# Designing a minibinder against CysO

The target is the bacterial sulfur carrier protein CysO.

Target sequence: MPRVFIPPLLQRFTSGEDFVEIEGSTVREVVQNLEVEYPGIRDRICQEDRINPGIAVAVDGQISNEGMRRKVGPDSELQFIPAIGGG

Starting binder sequence: SKEERVTKAFKKLMKVLEKVLKKEFGEEKAEEFAENSKSFFNKAVPRIDTKAGLNMIYFLIYVLRQAVDKLKDKKEAEKLLKDLVNVVKN

Predicted starting complex, target first:
């Protein structure tokens, strides 16, 4: 099951938890399942199926241009970090 | 230790970076960015001797570089970022 790093800005949705386990084989699926568990969190991460320009995302510390389609392995760590200045 | 050296370099960078970000992007955005960066660093740095922890540190360095590149007054922050990268590699 993927582990997801939740930055402090978003931890109000997870009741202060900074790592959560969420099923999914893509960033899109993980974000959808995050929203099921923590209503409201998706809107802070993405807009209209695109990662919010103010959010940096990595899978296992690796960045890519694949966005929401990015594959996530069953033992992967997914990280979100707010970035300065969007885009 | 490597953890201690990386922590010292990160703290030096963040002191300067937060200050310049406050001037150029406003206090609220600068403090939010710094809080998130420090929180992520504190989770990653105890694991720096592992593949996972080192990868987290390199992802943070990427985020910090993006922030530094957006500064008009980037010279000191750029130098300190290079110092951090050197400590992480060595």
């Amino acid at each position: 099951m993927p582990r997801v790093f939740i930055p402090p800005l978003l931890q109000r949705f997870t009741s202060g938890e900074d790592f959560v386990e969420i099923e999914g084989s893509t960033v899109r699926e993980v974000v959808q399942n995050l929203e099921v568990e923590y209503p409201g969190i998706r809107d802070r991460i993405c807009q209209e199926d695109r990662i919010n320009p103010g959010i940096a995302v990595a899978v296992d510390g690796q960045i890519s241009n694949e966005g929401m389609r990015r594959k996530v392995g069953p033992d992967s760590e997914l990280q979100f970090i707010p970035a300065i200045g969007g885009g | 230790s490597k953890e201690e050296r990386v922590t010292k370099a990160f703290k030096k960078l963040m002191k300067v970076l937060e200050k310049v970000l406050k001037k150029e992007f406003g206090e609220e955005k600068a403090e939010e960015f710094a809080e998130n960066s420090k929180s992520f660093f504190n989770k990653a740095v105890p694991r720096i001797d592992t593949k996972a922890g080192l990868n987290m540190i390199y992802f943070l360095i990427y985020v910090l570089r993006q922030a530094v590149d957006k500064l008009k007054d980037k010279k000191e922050a750029e130098k300190l970022l290079k110092d951090l990268v050197n400590v992480v590699k060595n």

All structures and outcomes here are computed rather than measured, with effects on binding inferred from models of the complex.

## Helix 3 and helix 2 against the target's strands

The first design carries V63I, in helix 3 of the binder, where Val63 rests against Ile81 on one of the target's strands. It underperforms the starting design in silico, so the start remains the incumbent, the best design so far and the base for the next replacement. The prediction cannot place the altered binder reliably, leaving no new contacts to inspect. Isoleucine is only one carbon larger than valine, which suggests there may be little spare room here.

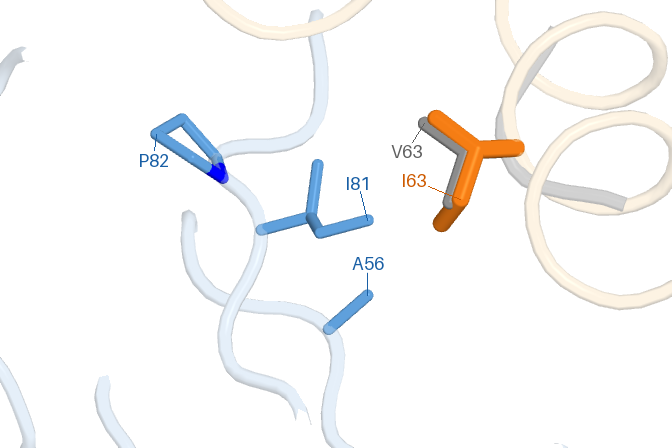
V63I near target Ala56, Ile81 and Pro82, with the old side chain in gray, the new one in orange and target residues in blue. The close-ups each come from a single predicted structure, whose polar contacts are dashed; the text goes by what most predictions agree on, which may be fewer bonds.

One helical turn away, F59I replaces binder Phe59, whose ring lies across target Ala56, Val57, Ala58, Gly61, Ile63, Gln79 and Ile81. The design comes out behind in the prediction and is set aside. No dependable arrangement of the complex emerges. Isoleucine is still hydrophobic, but its compact, branched shape probably cannot cover the surface that a flat ring does.

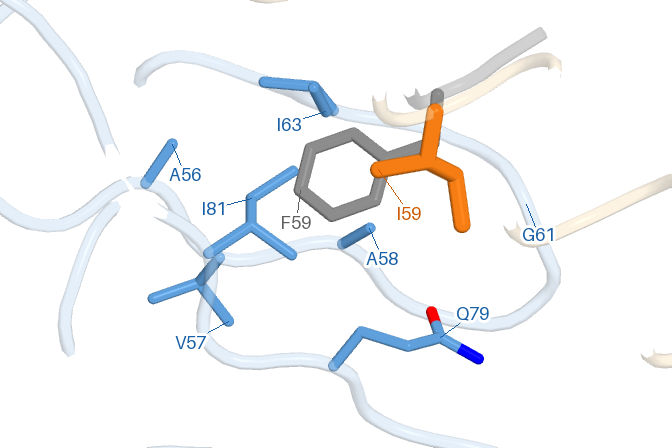
F59I among target residues including Ala56, Ala58, Ile63 and Ile81.

F59S puts a small polar serine in place of the same ring, over the patch running from target Ala56 to Ile63 and across to Gln79 and Ile81. In silico it underperforms the incumbent. The binder's position is again uncertain, plausibly because serine supplies neither the bulk nor the nonpolar surface of phenylalanine.

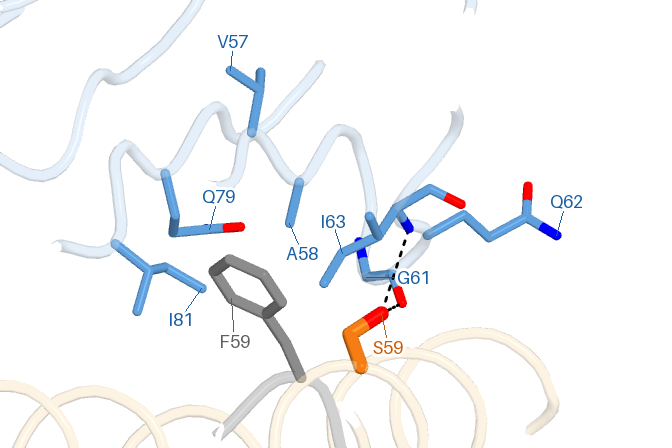
F59S with nearby target residues including Val57, Ala58, Gly61 and Gln79.

With V63L, the binder valine that touches target Ile81 becomes leucine, which branches one carbon farther from the backbone. The prediction puts this design behind, and Val63 stays. There is no trustworthy model of its contacts. Leucine generally suits a helix better than valine or isoleucine, so the extra volume it shares with isoleucine is the likelier problem.

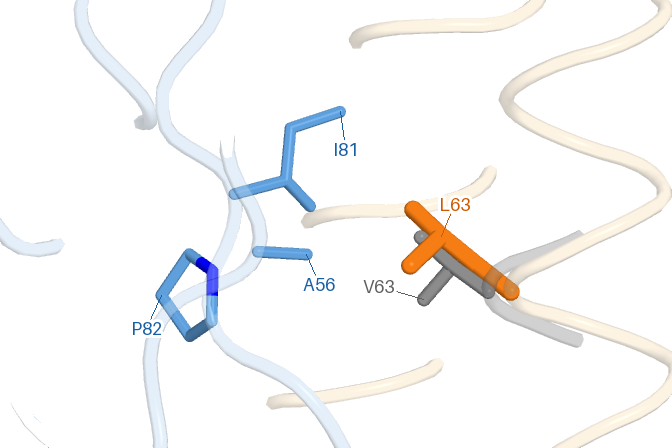
V63L beside target Ala56, Ile81 and Pro82.

In binder helix 2, K43Q removes the charge of Lys43, which lies against target Asp18 and forms a salt bridge with it. The design comes out about level in the prediction, and the incumbent keeps its lysine. Gln43 hydrogen-bonds to Asp18 and leans on target Phe5. These contacts may make up for the salt bridge, since ion pairs exposed to water often contribute only modestly.

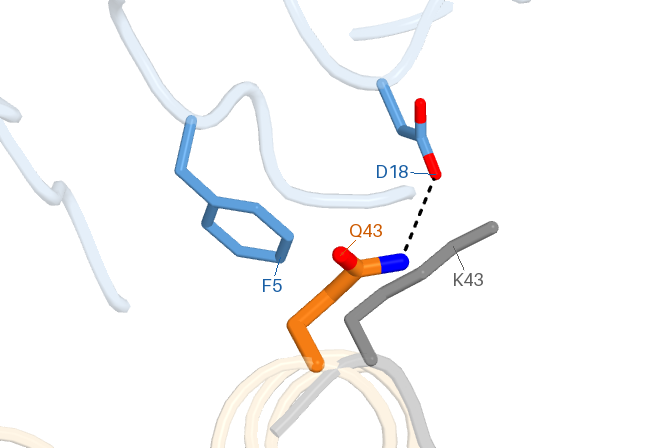
K43Q with target Phe5 and Asp18.

Y62F takes the hydroxyl off binder Tyr62, a helix 3 residue in contact with target Ile63. Performance in silico is essentially unchanged, so the replacement is not carried forward. Phe62 meets the same isoleucine, which suggests that the ring makes this contact and the hydroxyl adds little.

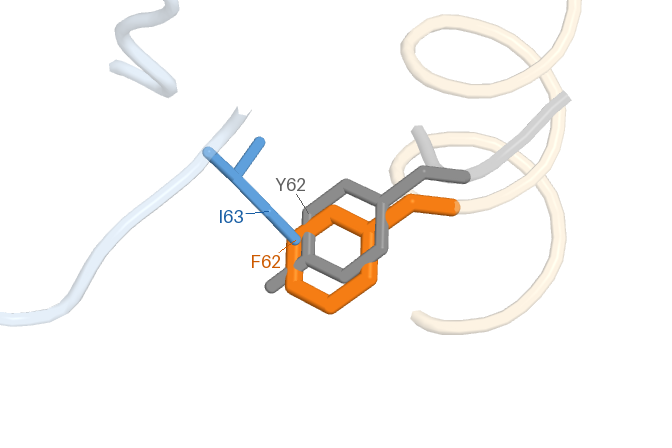
Y62F next to target Ile63.

F59L tries leucine where binder Phe59 spans target Ala56, Val57, Ala58 and their neighbors. This design underperforms in silico, and the incumbent stands. The model finds no convincing way to seat the binder. With both leucine and isoleucine falling short, hydrophobicity alone seems insufficient, and the breadth of the nonpolar ring probably matters.

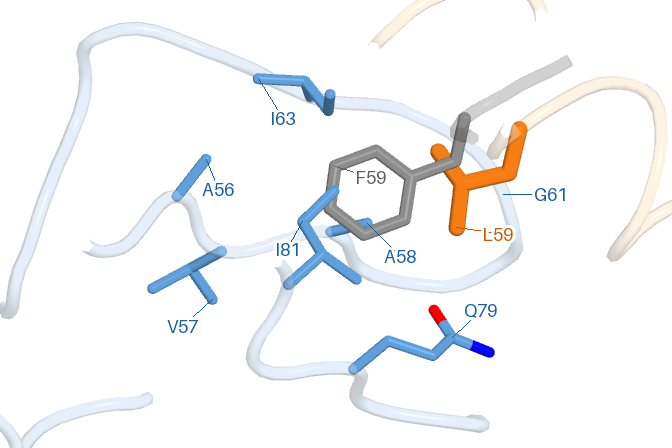
F59L facing target residues including Ala56, Val57, Ala58 and Ile81.

## Around target Ile84, Leu9 and Pro8

F25L changes binder Phe25, in helix 1, which touches Ile84 in the target's C-terminal tail. The design outperforms the incumbent in silico by a wide margin and takes its place. Leu25 keeps the contact with Ile84. Elsewhere, binder Val63 gains a contact with target Ala83, while binder Lys70 loses one with target Gly85. One reading is that the smaller side chain lets the tail settle more comfortably against the helices, so that the effect spreads beyond the replaced residue.

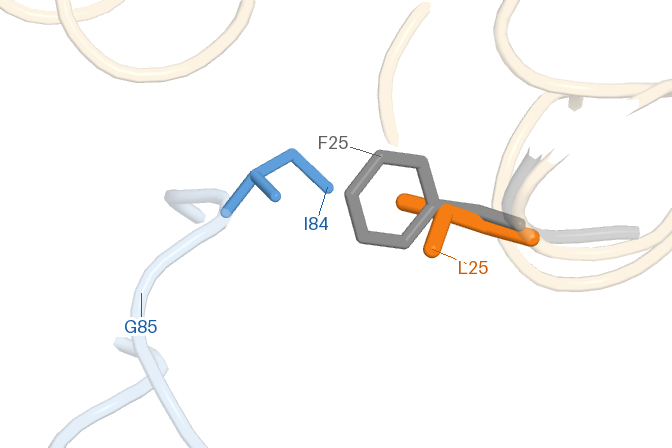
F25L with target Ile84 and Gly85.

On this Leu25 background, K29E reverses the charge of binder Lys29, a helix 2 residue with no persistent target contact. It comes out far behind in the prediction and is dropped. Glu29 now lies against target Ile84. A carboxylate is costly to shield from water and may be a poor neighbor for that nonpolar side chain. The reversal could also cause repulsion among the binder's own nearby glutamates.

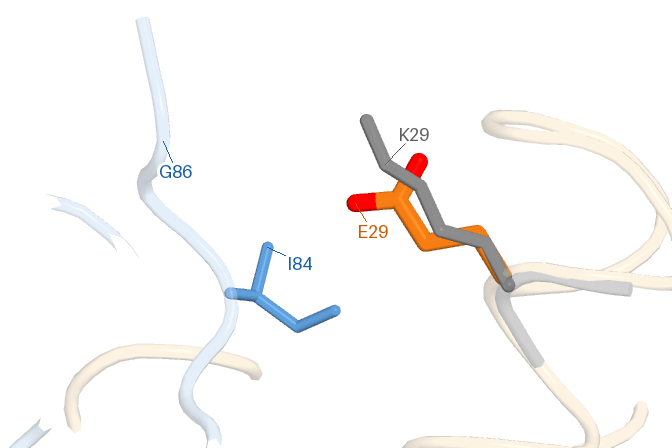
K29E near target Ile84 and Gly86.

Farther along helix 2, E32I replaces binder Glu32, which rests on target Leu9. The prediction puts the design ahead, making F25L/E32I the incumbent. Ile32 only grazes Leu9, so added packing against the target does not explain the gain. Perhaps this compact, uncharged side chain, branched close to the backbone, fits the edge of the interface without intruding on it.

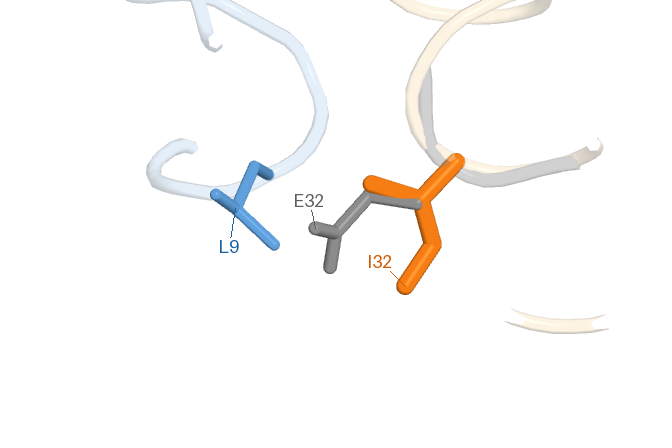
E32I beside target Leu9.

I32L exchanges that binder isoleucine, with its glancing touch on target Leu9, for its isomer. The design underperforms heavily in silico, and Ile32 is retained. Leu32 makes fuller contact with Leu9, a reminder that more contact need not mean better predicted binding. Because both isomers are uncharged and hydrophobic, shape is the likely distinction. Glutamate and leucine both press on Leu9, and both fare worse than isoleucine.

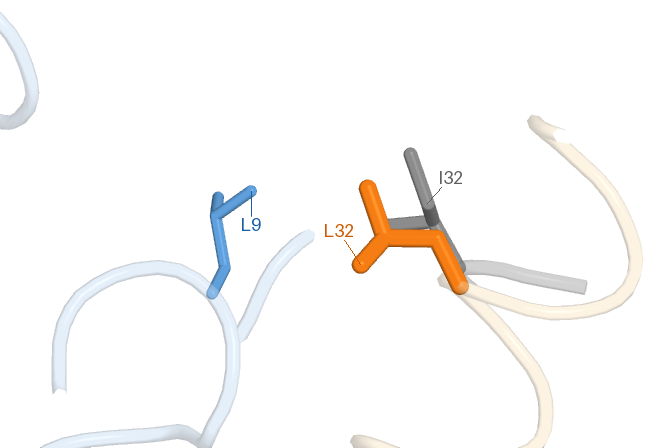
I32L beside target Leu9.

E35M puts methionine in place of binder Glu35, which sits against Pro8 in a helical segment of the target. This design lands far behind the incumbent in the prediction. Met35 still touches Pro8, but binder Asn36 loses its packing against target Leu9, and binder Val63 loses target Ile81. The replacement may shift how the whole binder sits, preserving the local contact at the expense of others.

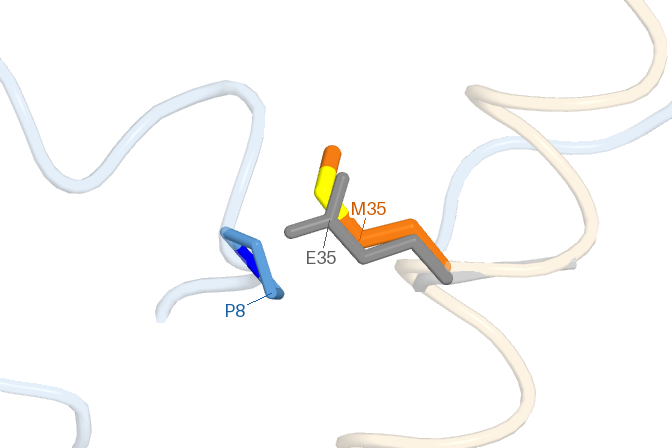
E35M with target Pro8.

## Along helix 3

A52L enlarges binder Ala52, near the beginning of helix 3, where it makes no lasting contact with the target. The design outperforms in silico, and the incumbent becomes F25L/E32I/A52L. Leu52 reaches Asp60 in a target loop. Even a charged residue offers carbon and backbone atoms to pack against, and leucine probably extends the interface over these without bringing a charge of its own.

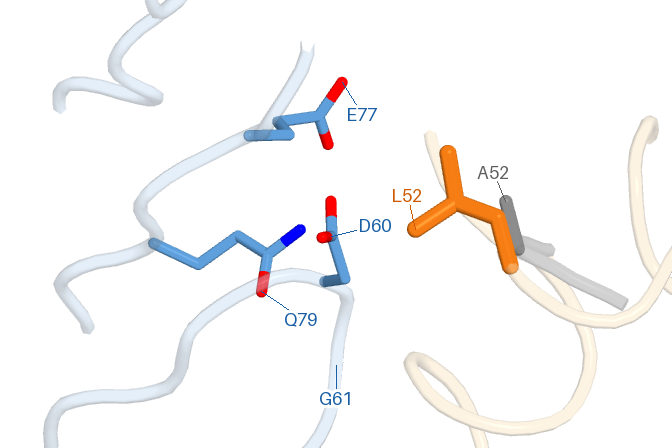
A52L near target Asp60, Gly61, Glu77 and Gln79.

L52K swaps the binder leucine lying against target Asp60 for a positively charged lysine. In the prediction it comes out far behind, so Leu52 stays. Lys52 forms a salt bridge with Asp60, hydrogen-bonds to the backbone of target Asp75 and touches target Glu77, while binder Asn36 loses its packing against target Leu9. The local contacts look attractive and do not explain the result. They may fail to repay the cost of stripping water from lysine, or may draw the binder out of position.

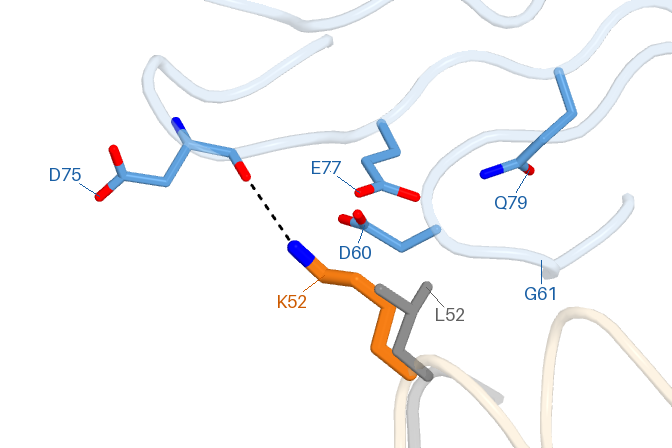
L52K among target residues including Asp60, Asp75 and Glu77.

F59H substitutes another aromatic ring for binder Phe59, which in this incumbent covers target Ala56, Val57, Ala58, Gly61, Ile63 and Ile81. The design underperforms by a large margin in silico and is discarded. No reliable placement of the binder is found. Histidine is flat but smaller and more polar, so the replacements at this position together suggest that the patch needs a ring that is both broad and nonpolar.

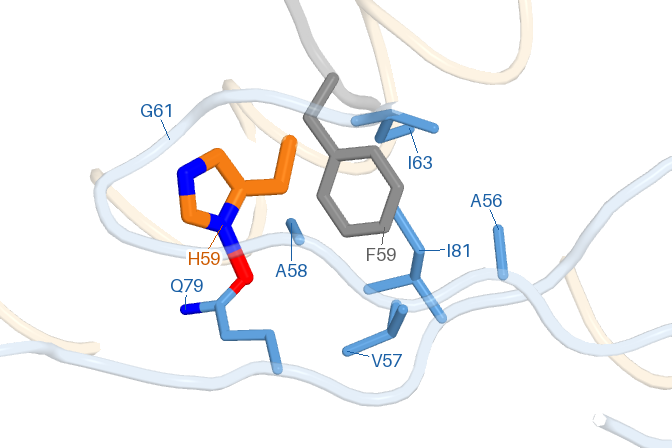
F59H over target residues including Ala56, Ala58, Ile63 and Ile81.

V68I adds a carbon to binder Val68, a helix 3 residue without any consistent target contact. The prediction shows roughly a tie, and the incumbent is unchanged. Ile68 does not engage the target either. The same substitution is unfavorable at binder position 63, so the extra volume is presumably easier to absorb away from the interface.

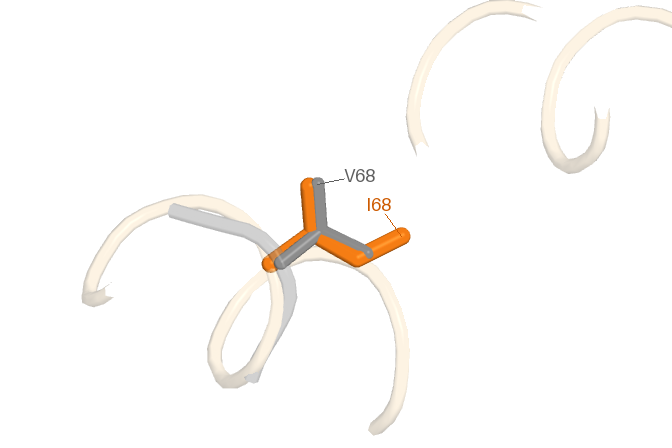
V68I, with no target residue close enough to be drawn.

## The target-facing side of helix 2

F33Y adds a hydroxyl to binder Phe33, whose ring lies against Ala83 and Ile84 of the target's tail. It performs about as well as the incumbent in silico and is not adopted. Tyr33 keeps both contacts. As at binder position 62, the ring appears to do the work, with or without a hydroxyl.

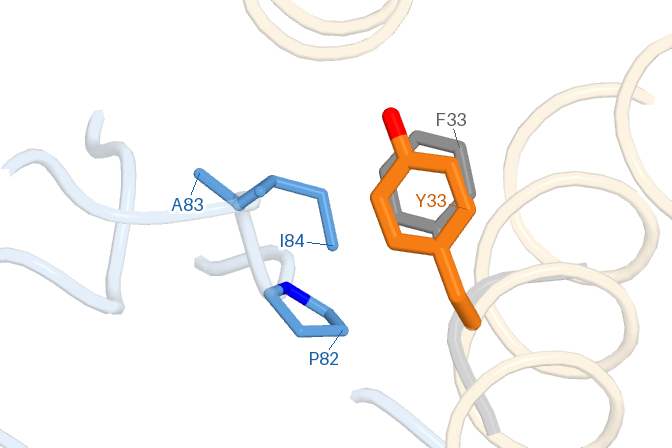
F33Y with target Pro82, Ala83 and Ile84.

F40S exchanges binder Phe40 for serine, where the ring meets Phe5, Gln79 and Ile81 on the target's strands. The prediction leaves this design far behind, and Phe40 is kept. The modelled complex is too uncertain for its contacts to be read. Serine probably leaves a gap over a largely nonpolar surface, although this replacement cannot separate the loss of size from the loss of aromatic character.

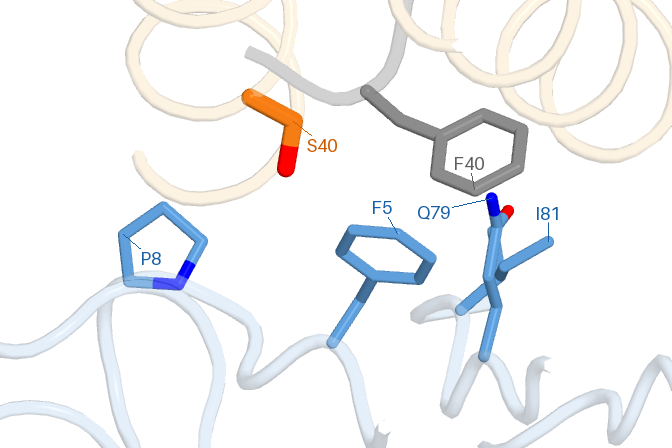
F40S near target Phe5, Pro8, Gln79 and Ile81.

S39V places valine at binder Ser39, which touches target Pro8. The design finishes about even in silico, leaving the incumbent in place. Val39 also contacts Pro8, but binder Glu35 no longer does. The larger side chain may simply take over its neighbor's share of the proline, for no net gain.

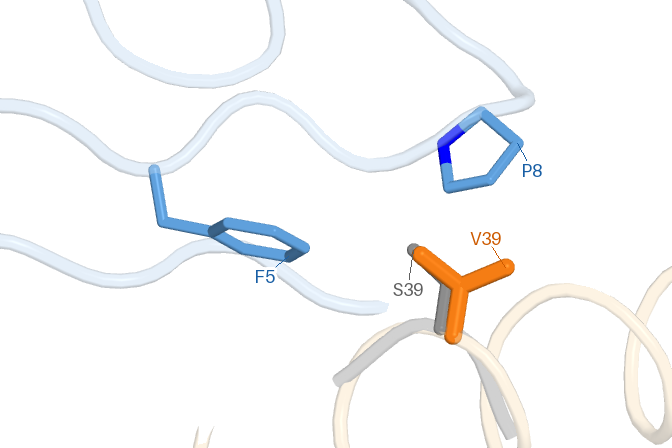
S39V with target Phe5 and Pro8.

## The whole interface

The best design overall is F25L/E32I/A52L. It far outperforms the starting design in silico, and its interface is predicted with confidence.

Final binder sequence: SKEERVTKAFKKLMKVLEKVLKKELGEEKAEIFAENSKSFFNKAVPRIDTKLGLNMIYFLIYVLRQAVDKLKDKKEAEKLLKDLVNVVKN

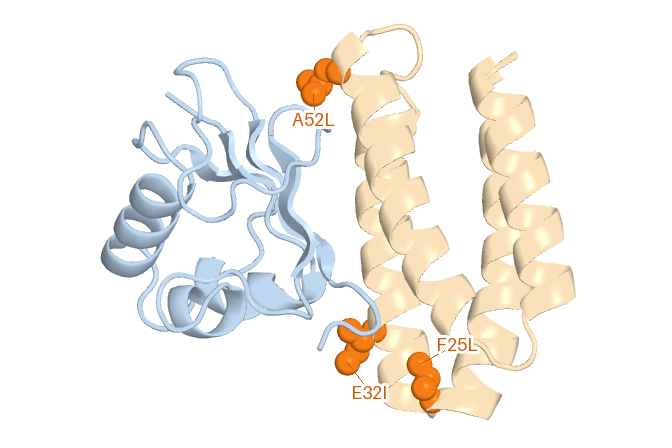
The whole final complex, with the target in pale blue, the binder in pale orange and the side chains of F25L/E32I/A52L as orange spheres.

The predictions favor a binder that covers the strands of CysO with broad nonpolar rings. Binder Phe59 spans the patch around target Ala56, Ala58 and Ile63, and is preferred to isoleucine, leucine, serine and histidine. Binder Phe40 covers target Phe5, Gln79 and Ile81, and is much preferred to serine. Beside these rings, binder position 63 does better with valine than with either larger residue tried.

Around this core, the predictions favor particular aliphatic shapes on the binder: leucine at 25 against target Ile84, isoleucine at 32 just brushing target Leu9, and leucine at 52 against target Asp60. There is more freedom at binder positions 33 and 62, which accept phenylalanine or tyrosine, at 39, which accepts serine or valine, and at 43, where lysine or glutamine can partner target Asp18. The modelled hydrogen bond from binder Asn36 to the backbone of target Leu9 and the salt bridge from binder Arg47 to target Glu77 appear in both the starting and final designs, but no replacement tests their importance.

The predictions argue against shrinking the binder's core rings, enlarging Val63, or introducing glutamate at 29, leucine at 32, methionine at 35 or lysine at 52. Several of these add a local contact and still come out far behind, so the predictions appear to favor side chains that fit their own patch while leaving the rest of the interface well seated.